Antibody Fv variants against an Activator of Hsp90 ATPase homolog 1-like protein

The target is an Activator of Hsp90 ATPase homolog 1-like protein from Bacteroidota.

Target sequence (residues cited without a prefix): MTKKNLSLSISVNASANEAIKKISQVSKWWAKKVKGKSVKLNDKFTVVFGETFVDFQITEFVPNKKVVWLVTDCNLHWINNKKEWNNTEVVFEISSVKGKTKIDFTHIGLTPAAECYEDCKIGWTEHITDSLVKFIEKGKGKPQ

Starting Fv (heavy chain H: and light chain L:, each numbered sequentially): VH: EVQLVESGGGLVQPGGSLRLSCAASGYTFTTYSIHWVRQAPGKGLEWIGGILLLIGSSIFSPKFKGRFTISADTSKNTAYLQMNSLRAEDTAVYYCARGKFNRAIDYWGQGTLVTVSS VL: DIQMTQSPSSLSASVGDRVTITCRASSSGVSDFLHWYQQKPGKAPKLLIYSVDELQSGVPSRFSGSRSGTDFTLTISSLQPEDFATYYCQQSFFRSTFGQGTKVEIK

Computed backbone of the complex, before any changes:
Amino acid sequence: MTKKNLSLSISVNASANEAIKKISQVSKWWAKKVKGKSVKLNDKFTVVFGETFVDFQITEFVPNKKVVWLVTDCNLHWINNKKEWNNTEVVFEISSVKGKTKIDFTHIGLTPAAECYEDCKIGWTEHITDSLVKFIEKGKGKPQ
Amino acid sequence: EVQLVESGGGLVQPGGSLRLSCAASGYTFTTYSIHWVRQAPGKGLEWIGGILLLIGSSIFSPKFKGRFTISADTSKNTAYLQMNSLRAEDTAVYYCARGKFNRAIDYWGQGTLVTVSS
Amino acid sequence: DIQMTQSPSSLSASVGDRVTITCRASSSGVSDFLHWYQQKPGKAPKLLIYSVDELQSGVPSRFSGSRSGTDFTLTISSLQPEDFATYYCQQSFFRSTFGQGTKVEIK
């Protein structure tokens, strides 16, 4: 049995600069309630979905190529292991493929062993493959 | 035109099994989710579970986990609900339904009746 | 699981009335994952409102949705003859649940 981190890949009709800039606008594609700043290395921000919150710090930023969000605390209110995302990492990697921009998303530490895995896979898939794509290409995402 | 057509309903004895099919057409099958929702005679709507076809992942109401499974054959644009260990209280009209972003259900089949009776 | 308590269970109204139906979530974790459906006897449900207040294509503008905390409201501003039906809310924060339904009857 392979214990793979959740990963998703999308291709967008936008520049790498536009893609990474749009990723940083978390309130436009992921969560309507976002506290703090999510643009630069060492920025700290919190996403809120009702009782659920996730605190992040940006620990790696390579212009037009990579951004890493470290989960520093969380409350996944609907599962028993409410801190399950603590010390996991959300990674976006940007590359060019055939005149388009490819975005490789990985949530390091989110594997099939996690209590929330099926729920979190659904949530990430919906926001990355639909909401974020629409925000990058058409300027309007579907934050929750 | 988006169409969802359920089949496979009918009379089954308690303890028996039944597989329902949901044939989808008129859209790109893998870009939406498929959900199963049932409604007992004179009662409200009850969500059973769903499958996100892009990633092949399914989720279920805890009530049905272990007895019911959801699968799909993307080459046939068809989703399935396998129901095992059926009980009289499982008697209902079973709908298959298409889930859009955030799992709101924008298209419903007409339903297929399952009757669990000796 | 987040439970949805829908009220009232039934109501009688006249054509032209303003009608409100409420769903209360057991948790604020519902966020904006709240949708409204109309169902007429012998028919499949029909989506009216998704994500609290987004009107589904083809649904008349007399239907609207709103929230206050964990209370979600469907409003029909001026009831029409075709609006006599049963209405359901659905929360879809991962594992969906439906409210028990509200039957709107002609007075």

All structures and binding effects described here were predicted by computation, not measured at the bench.

1. The first variant combined H:L52R, H:I55T and L:F94Y. In CDR-H2, H:L52 had rested on I122 and H:I55 on K121 and T125, while L:F94 in CDR-L3 lay against W78 and D119. Predicted affinity fell, and no reliable pose emerged. Making these hydrophobic contacts more polar may have been the cost.

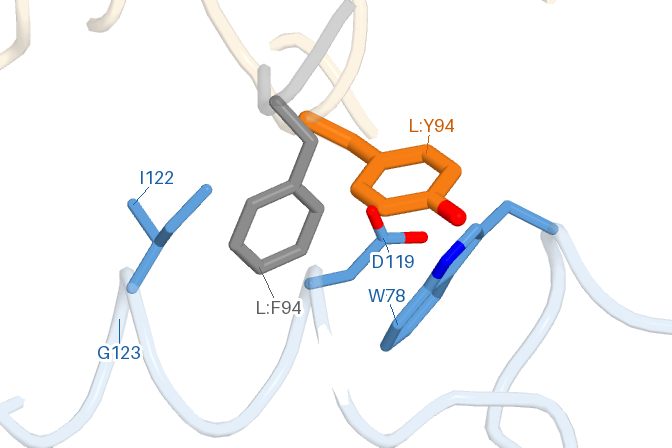
L:F94Y overlaid on the template's pose near W78 and D119, with the old side chain gray, the new one orange and target residues blue. Each close-up shows one of several predicted models, with close polar atoms joined by dashes; the description keeps to bonds found in a majority of the models.

2. H:S58V, L:D32P and L:R95F came next. H:S58 had only grazed E118, but L:D32 and L:R95 formed salt bridges with K32 and D119. The calculation disfavored the variant and could not place it with confidence. Neither proline nor phenylalanine can pair with a charge, a possible explanation.

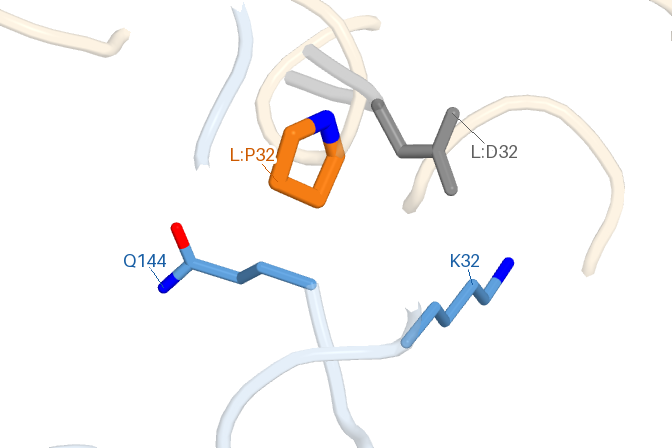
L:D32P with K32 and Q144.

3. H:R103Y replaced a CDR-H3 arginine that leaned on I122 and formed a salt bridge with E126. The modelled interaction got weaker, leaving the pose uncertain. An aromatic ring apparently could not make up for the lost charge pair.

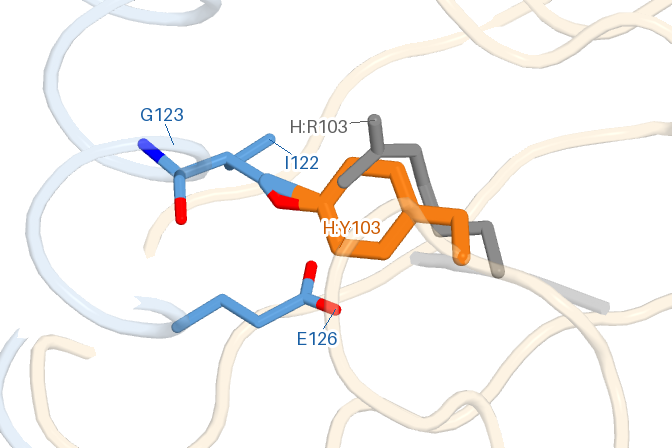
H:R103Y with I122, G123 and E126.

4. H:R103G removed that same side chain from I122 and E126 altogether. This was a poorer predicted binder, again without a dependable pose, probably because glycine offered nothing in place of either contact.

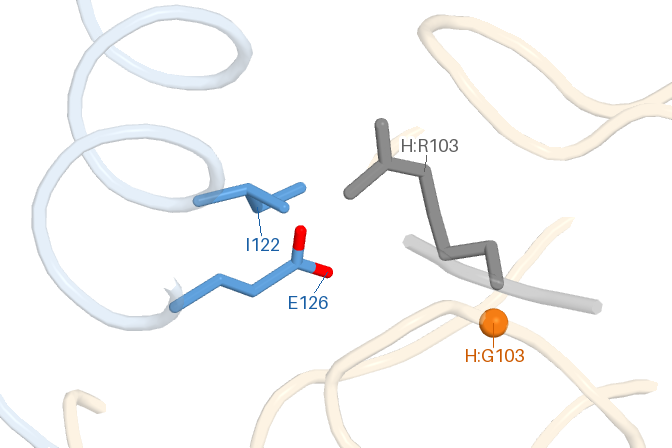
H:R103G with I122 and E126.

5. H:R103E reversed the charge that had paired with E126. Predicted affinity rose sharply, and the variant became the template. The glutamate found a different partner, K142, while H:K100 gained a salt bridge with D130 and H:L52 reached E126. Unlike tyrosine or glycine, it traded one charge pair for another, which probably supported the rearranged interface.

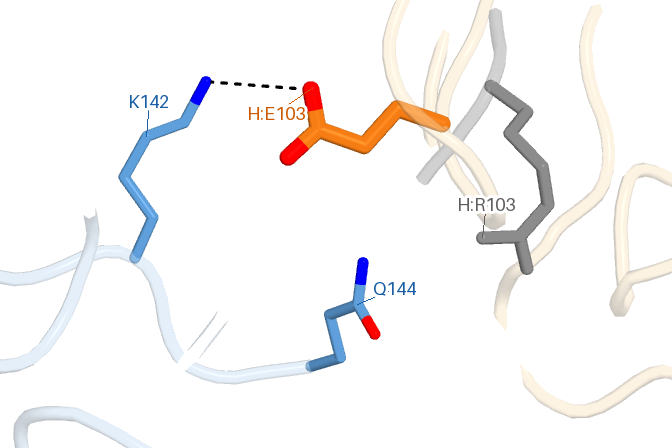
H:R103E with K142 and Q144, the old binder overlaid on the new pose.

6. H:N102F in CDR-H3 was combined with L:G29D and L:F33N in CDR-L1. H:N102 had brushed Q144, L:G29 had skimmed E51 and H77, and L:F33 had packed against Q144. The calculation favored this variant, making it the template. H:F102 lay across G123, H127 and Q144, and L:N33 hydrogen-bonded to Q144. L:D29 hydrogen-bonded to the E51 and T52 backbone and the T52 side chain, and rested on H77. Turning marginal positions into real contacts likely helped, though the credit cannot be divided.

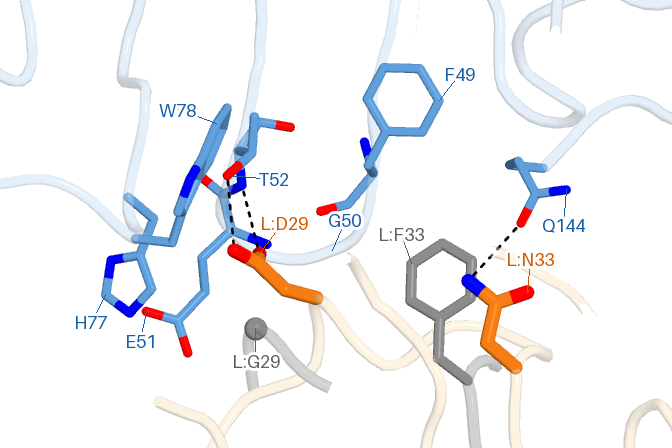
L:G29D and L:F33N with E51, T52, H77 and Q144.

7. L:D29L, L:D32L and L:F94W altered the hydrogen bonds to E51 and T52, the salt bridge to K32 and the packing on W78 and D119, respectively. The modelled interaction got much weaker. L:L29 moved onto F49 and G50, L:L32 hardly reached K32, and L:W94 left W78 to lie on D119, I122 and G123. Losing the loop hydrogen bonds or the W78 contact could explain the drop.

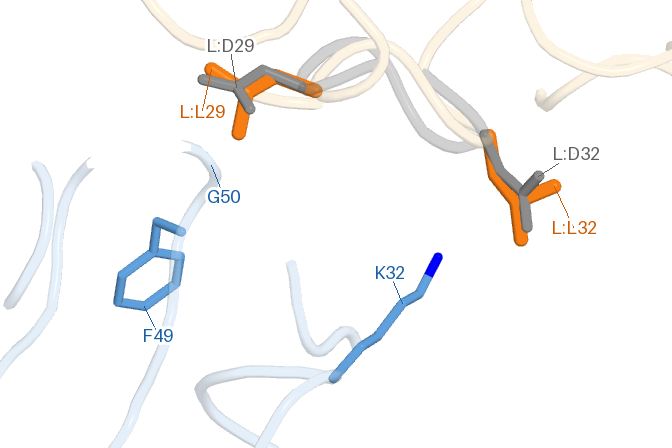
L:D29L and L:D32L with K32, F49 and G50, the old binder overlaid on the new pose.

8. H:K100L replaced a lysine that lay on E126 and paired with D130, but also sat near the like charges of K134 and K142. Predicted affinity was essentially unchanged, and the template was kept. Leucine retained the E126 packing; relief of repulsion may have offset the lost salt bridge.

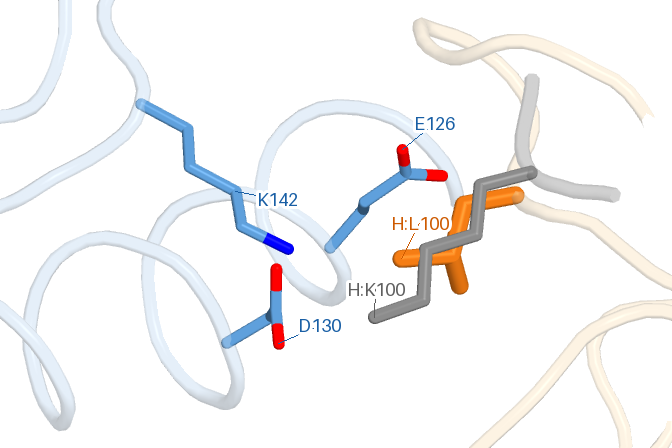
H:K100L with E126, D130 and K142.

9. H:I55F, H:I59M and H:F101L reshaped the contacts along the target's helical stretch. H:I55 had touched K121 and T125, H:I59 E118 and I122, and H:F101 I122 and E126. The calculation strongly disfavored the combination and gave no trustworthy pose. All the replacements were hydrophobic, suggesting that shape matters here too.

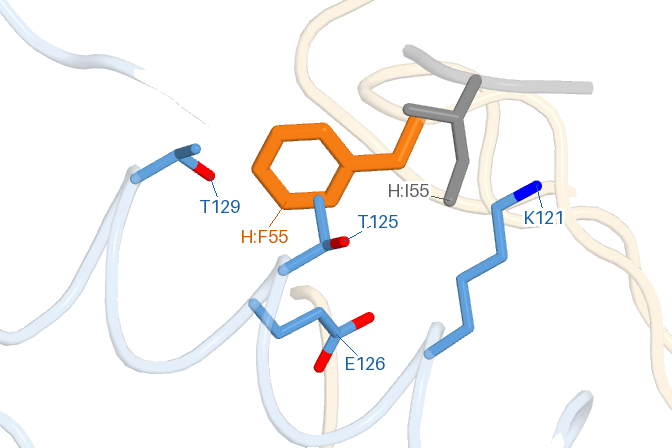
H:I55F overlaid on the template's pose near K121 and T125.

10. H:L53P, H:S58A and L:S31G changed peripheral positions. H:L53 had no steady contact, H:S58 grazed E118 and I122, and L:S31 grazed Q144. The variant was a better predicted binder and took over as the template. None of the new residues gained a contact, although H:S57 recovered a hydrogen bond to E118 and H:L52 left I122. The contacts do not readily explain the gain; altered loop conformation is one possibility.

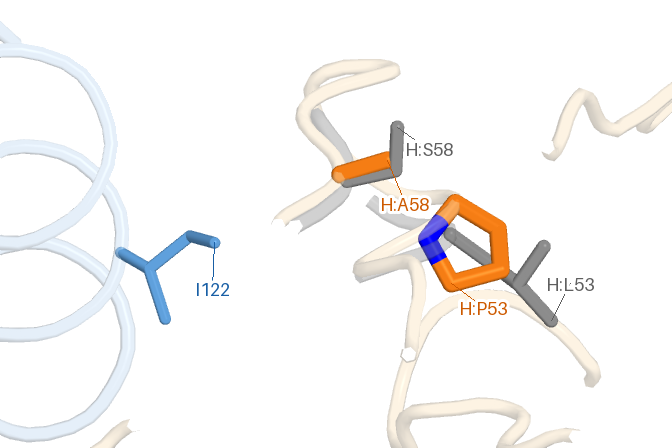
H:S58A and H:L53P with I122.

11. H:E103G, H:I105L and L:F94I were tested together. H:E103 had paired with K142 while sitting near D130, H:I105 made no lasting contact, and L:F94 lay on W78 and D119. Predicted affinity fell. L:I94 kept the same partners, but H:G103 and H:L105 held no steady contact, and H:L54 lost T129. The missing K142 salt bridge is a plausible cause, though it was not isolated.

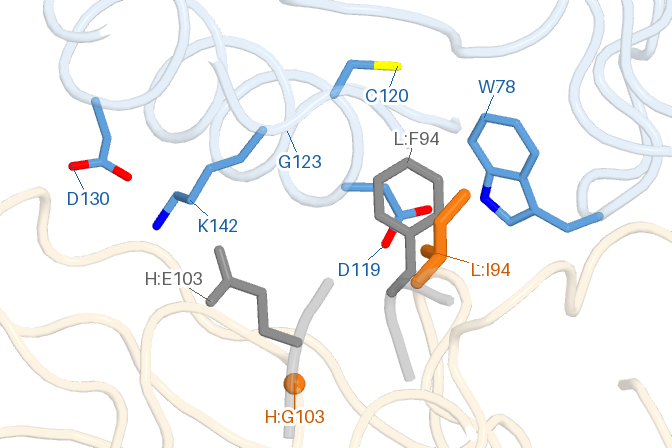
L:F94I and H:E103G with W78, D119, D130 and K142.

12. L:D32L, now alone, removed the acid paired with K32. The modelled interaction stayed about the same, as did the template. Leucine scarcely touched K32, so this salt bridge appeared dispensable, and the loss in variant 7 more likely came from L:D29L or L:F94W.

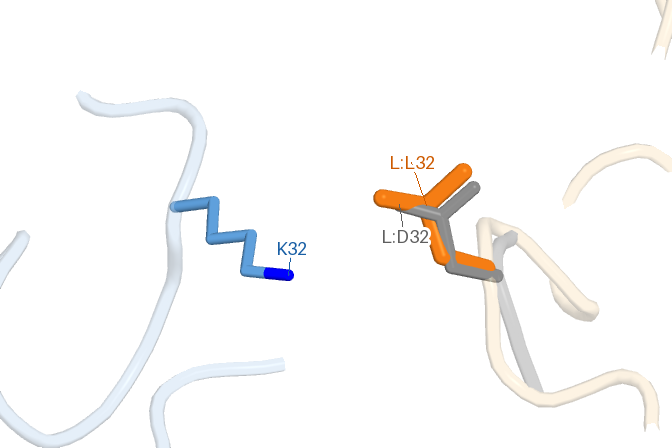
L:D32L with K32.

13. H:L54E put a charge in place of a leucine that rested on T129. The calculation showed no clear preference, so the template stood. Glutamate only brushed T125 and T129, suggesting that the original packing contributed little.

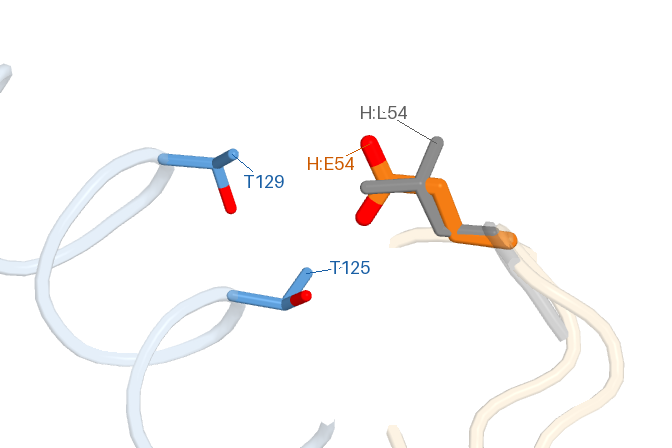
H:L54E with T125 and T129.

14. The next variant carried H:L52F, H:A58P and L:S28N. H:L52 had lain on T125, H:A58 had skimmed E118 and I122, and L:S28 had hydrogen-bonded to the E51 backbone. It was a far poorer predicted binder. H:F52 spread onto E126, H:P58 grazed E118, and L:N28 merely packed against E51. H:S57 switched its hydrogen bond from E118 to K121, and L:D29 lost its bond to the T52 side chain. Added bulk and a constrained backbone may have disturbed the fit.

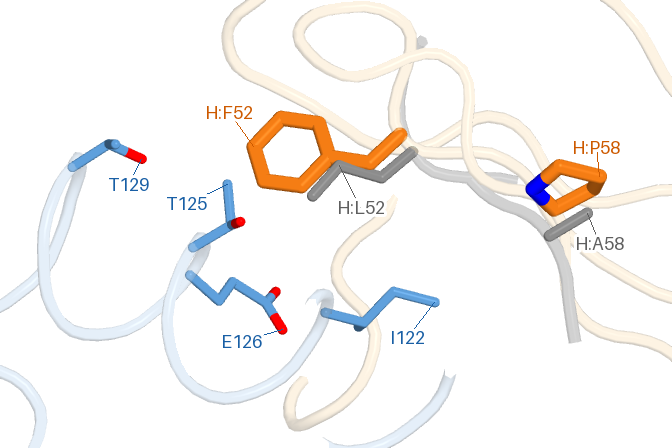
H:L52F and H:A58P with I122, T125 and E126.

15. H:A58I, H:E103D and L:F93W changed a residue at the fringe of E118 and I122, the partner of K142, and a ring packed against W78. Predicted affinity fell steeply. H:I58 remained marginal, the shorter H:D103 scarcely reached K142, and L:W93 shifted to F49. Insufficient reach at H:103 and the lost W78 contact are both plausible causes.

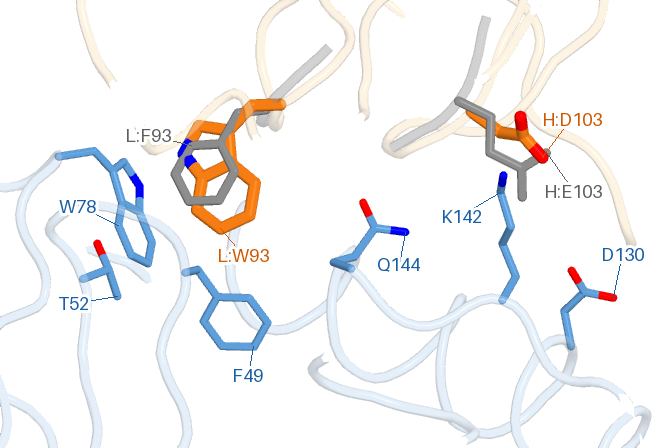
L:F93W and H:E103D with F49, W78, D130 and K142.

16. H:L54V, H:F102Y and L:S28D were combined. H:L54 had touched T129, H:F102 had covered G123, H127 and Q144 with its backbone bonded to E126, and L:S28 had bonded to the E51 backbone. The modelled interaction got weaker. H:V54 only grazed T125, H:Y102 kept the packing but lost the backbone bond, and L:D28 moved to G50. L:F93 also slid from W78 to F49, perhaps because the new acid near E51 displaced the light-chain loops.

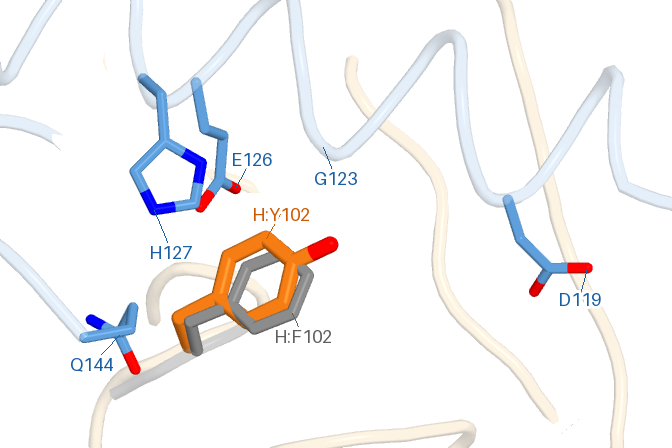
H:F102Y with G123, E126, H127 and Q144.

17. L:F94D swapped the ring lying on W78 and D119 for a short acid. The calculation strongly disfavored it, and no convincing pose was found. Aspartate probably both gave up the aromatic packing and repelled D119.

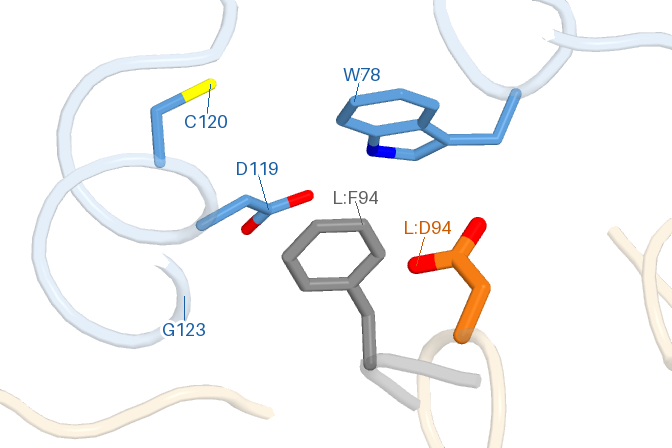
L:F94D overlaid on the template's pose near W78 and D119.

The best design was variant 10, a far better predicted binder than the start, with a confidently modelled interface. It carried H:L53P, H:S58A, H:N102F, H:R103E, L:G29D, L:S31G and L:F33N.

Final sequence: VH: EVQLVESGGGLVQPGGSLRLSCAASGYTFTTYSIHWVRQAPGKGLEWIGGILPLIGSAIFSPKFKGRFTISADTSKNTAYLQMNSLRAEDTAVYYCARGKFFEAIDYWGQGTLVTVSS VL: DIQMTQSPSSLSASVGDRVTITCRASSSDVGDNLHWYQQKPGKAPKLLIYSVDELQSGVPSRFSGSRSGTDFTLTISSLQPEDFATYYCQQSFFRSTFGQGTKVEIK

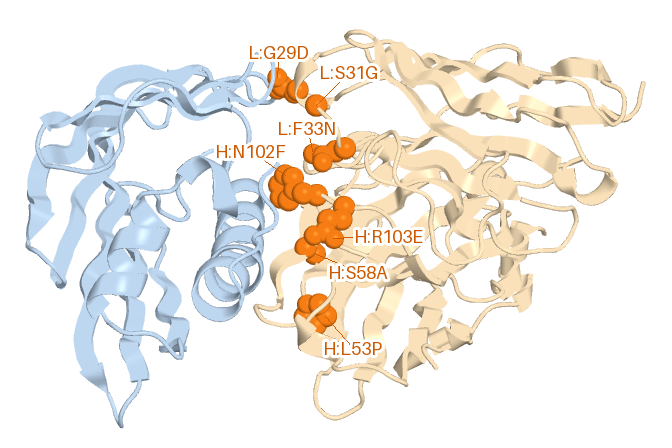
The final complex, with the target pale blue, the binder pale orange and side chains that differ from the start as orange spheres.

On this target, the predictions favor hydrophobic cover of the helical stretch from E118 to D130, with an acid long enough to reach K142. Glutamate at H:103 and phenylalanine at L:94, against W78 and D119, have the clearest support from single mutations. Evidence from combined mutations also favors aliphatic residues at H:52, H:55 and H:59, phenylalanines at H:101, H:102 and L:93, arginine at L:95 facing D119, and short hydrogen-bonding residues at L:28 and L:29 beside E51 and T52. H:54, H:100 and L:32 each tolerated a change of charge. The predictions argue against an acid at L:94 or an uncharged residue at H:103 and, less certainly, against aspartate at H:103, tryptophan at L:93 or L:94, and added bulk in CDR-H2.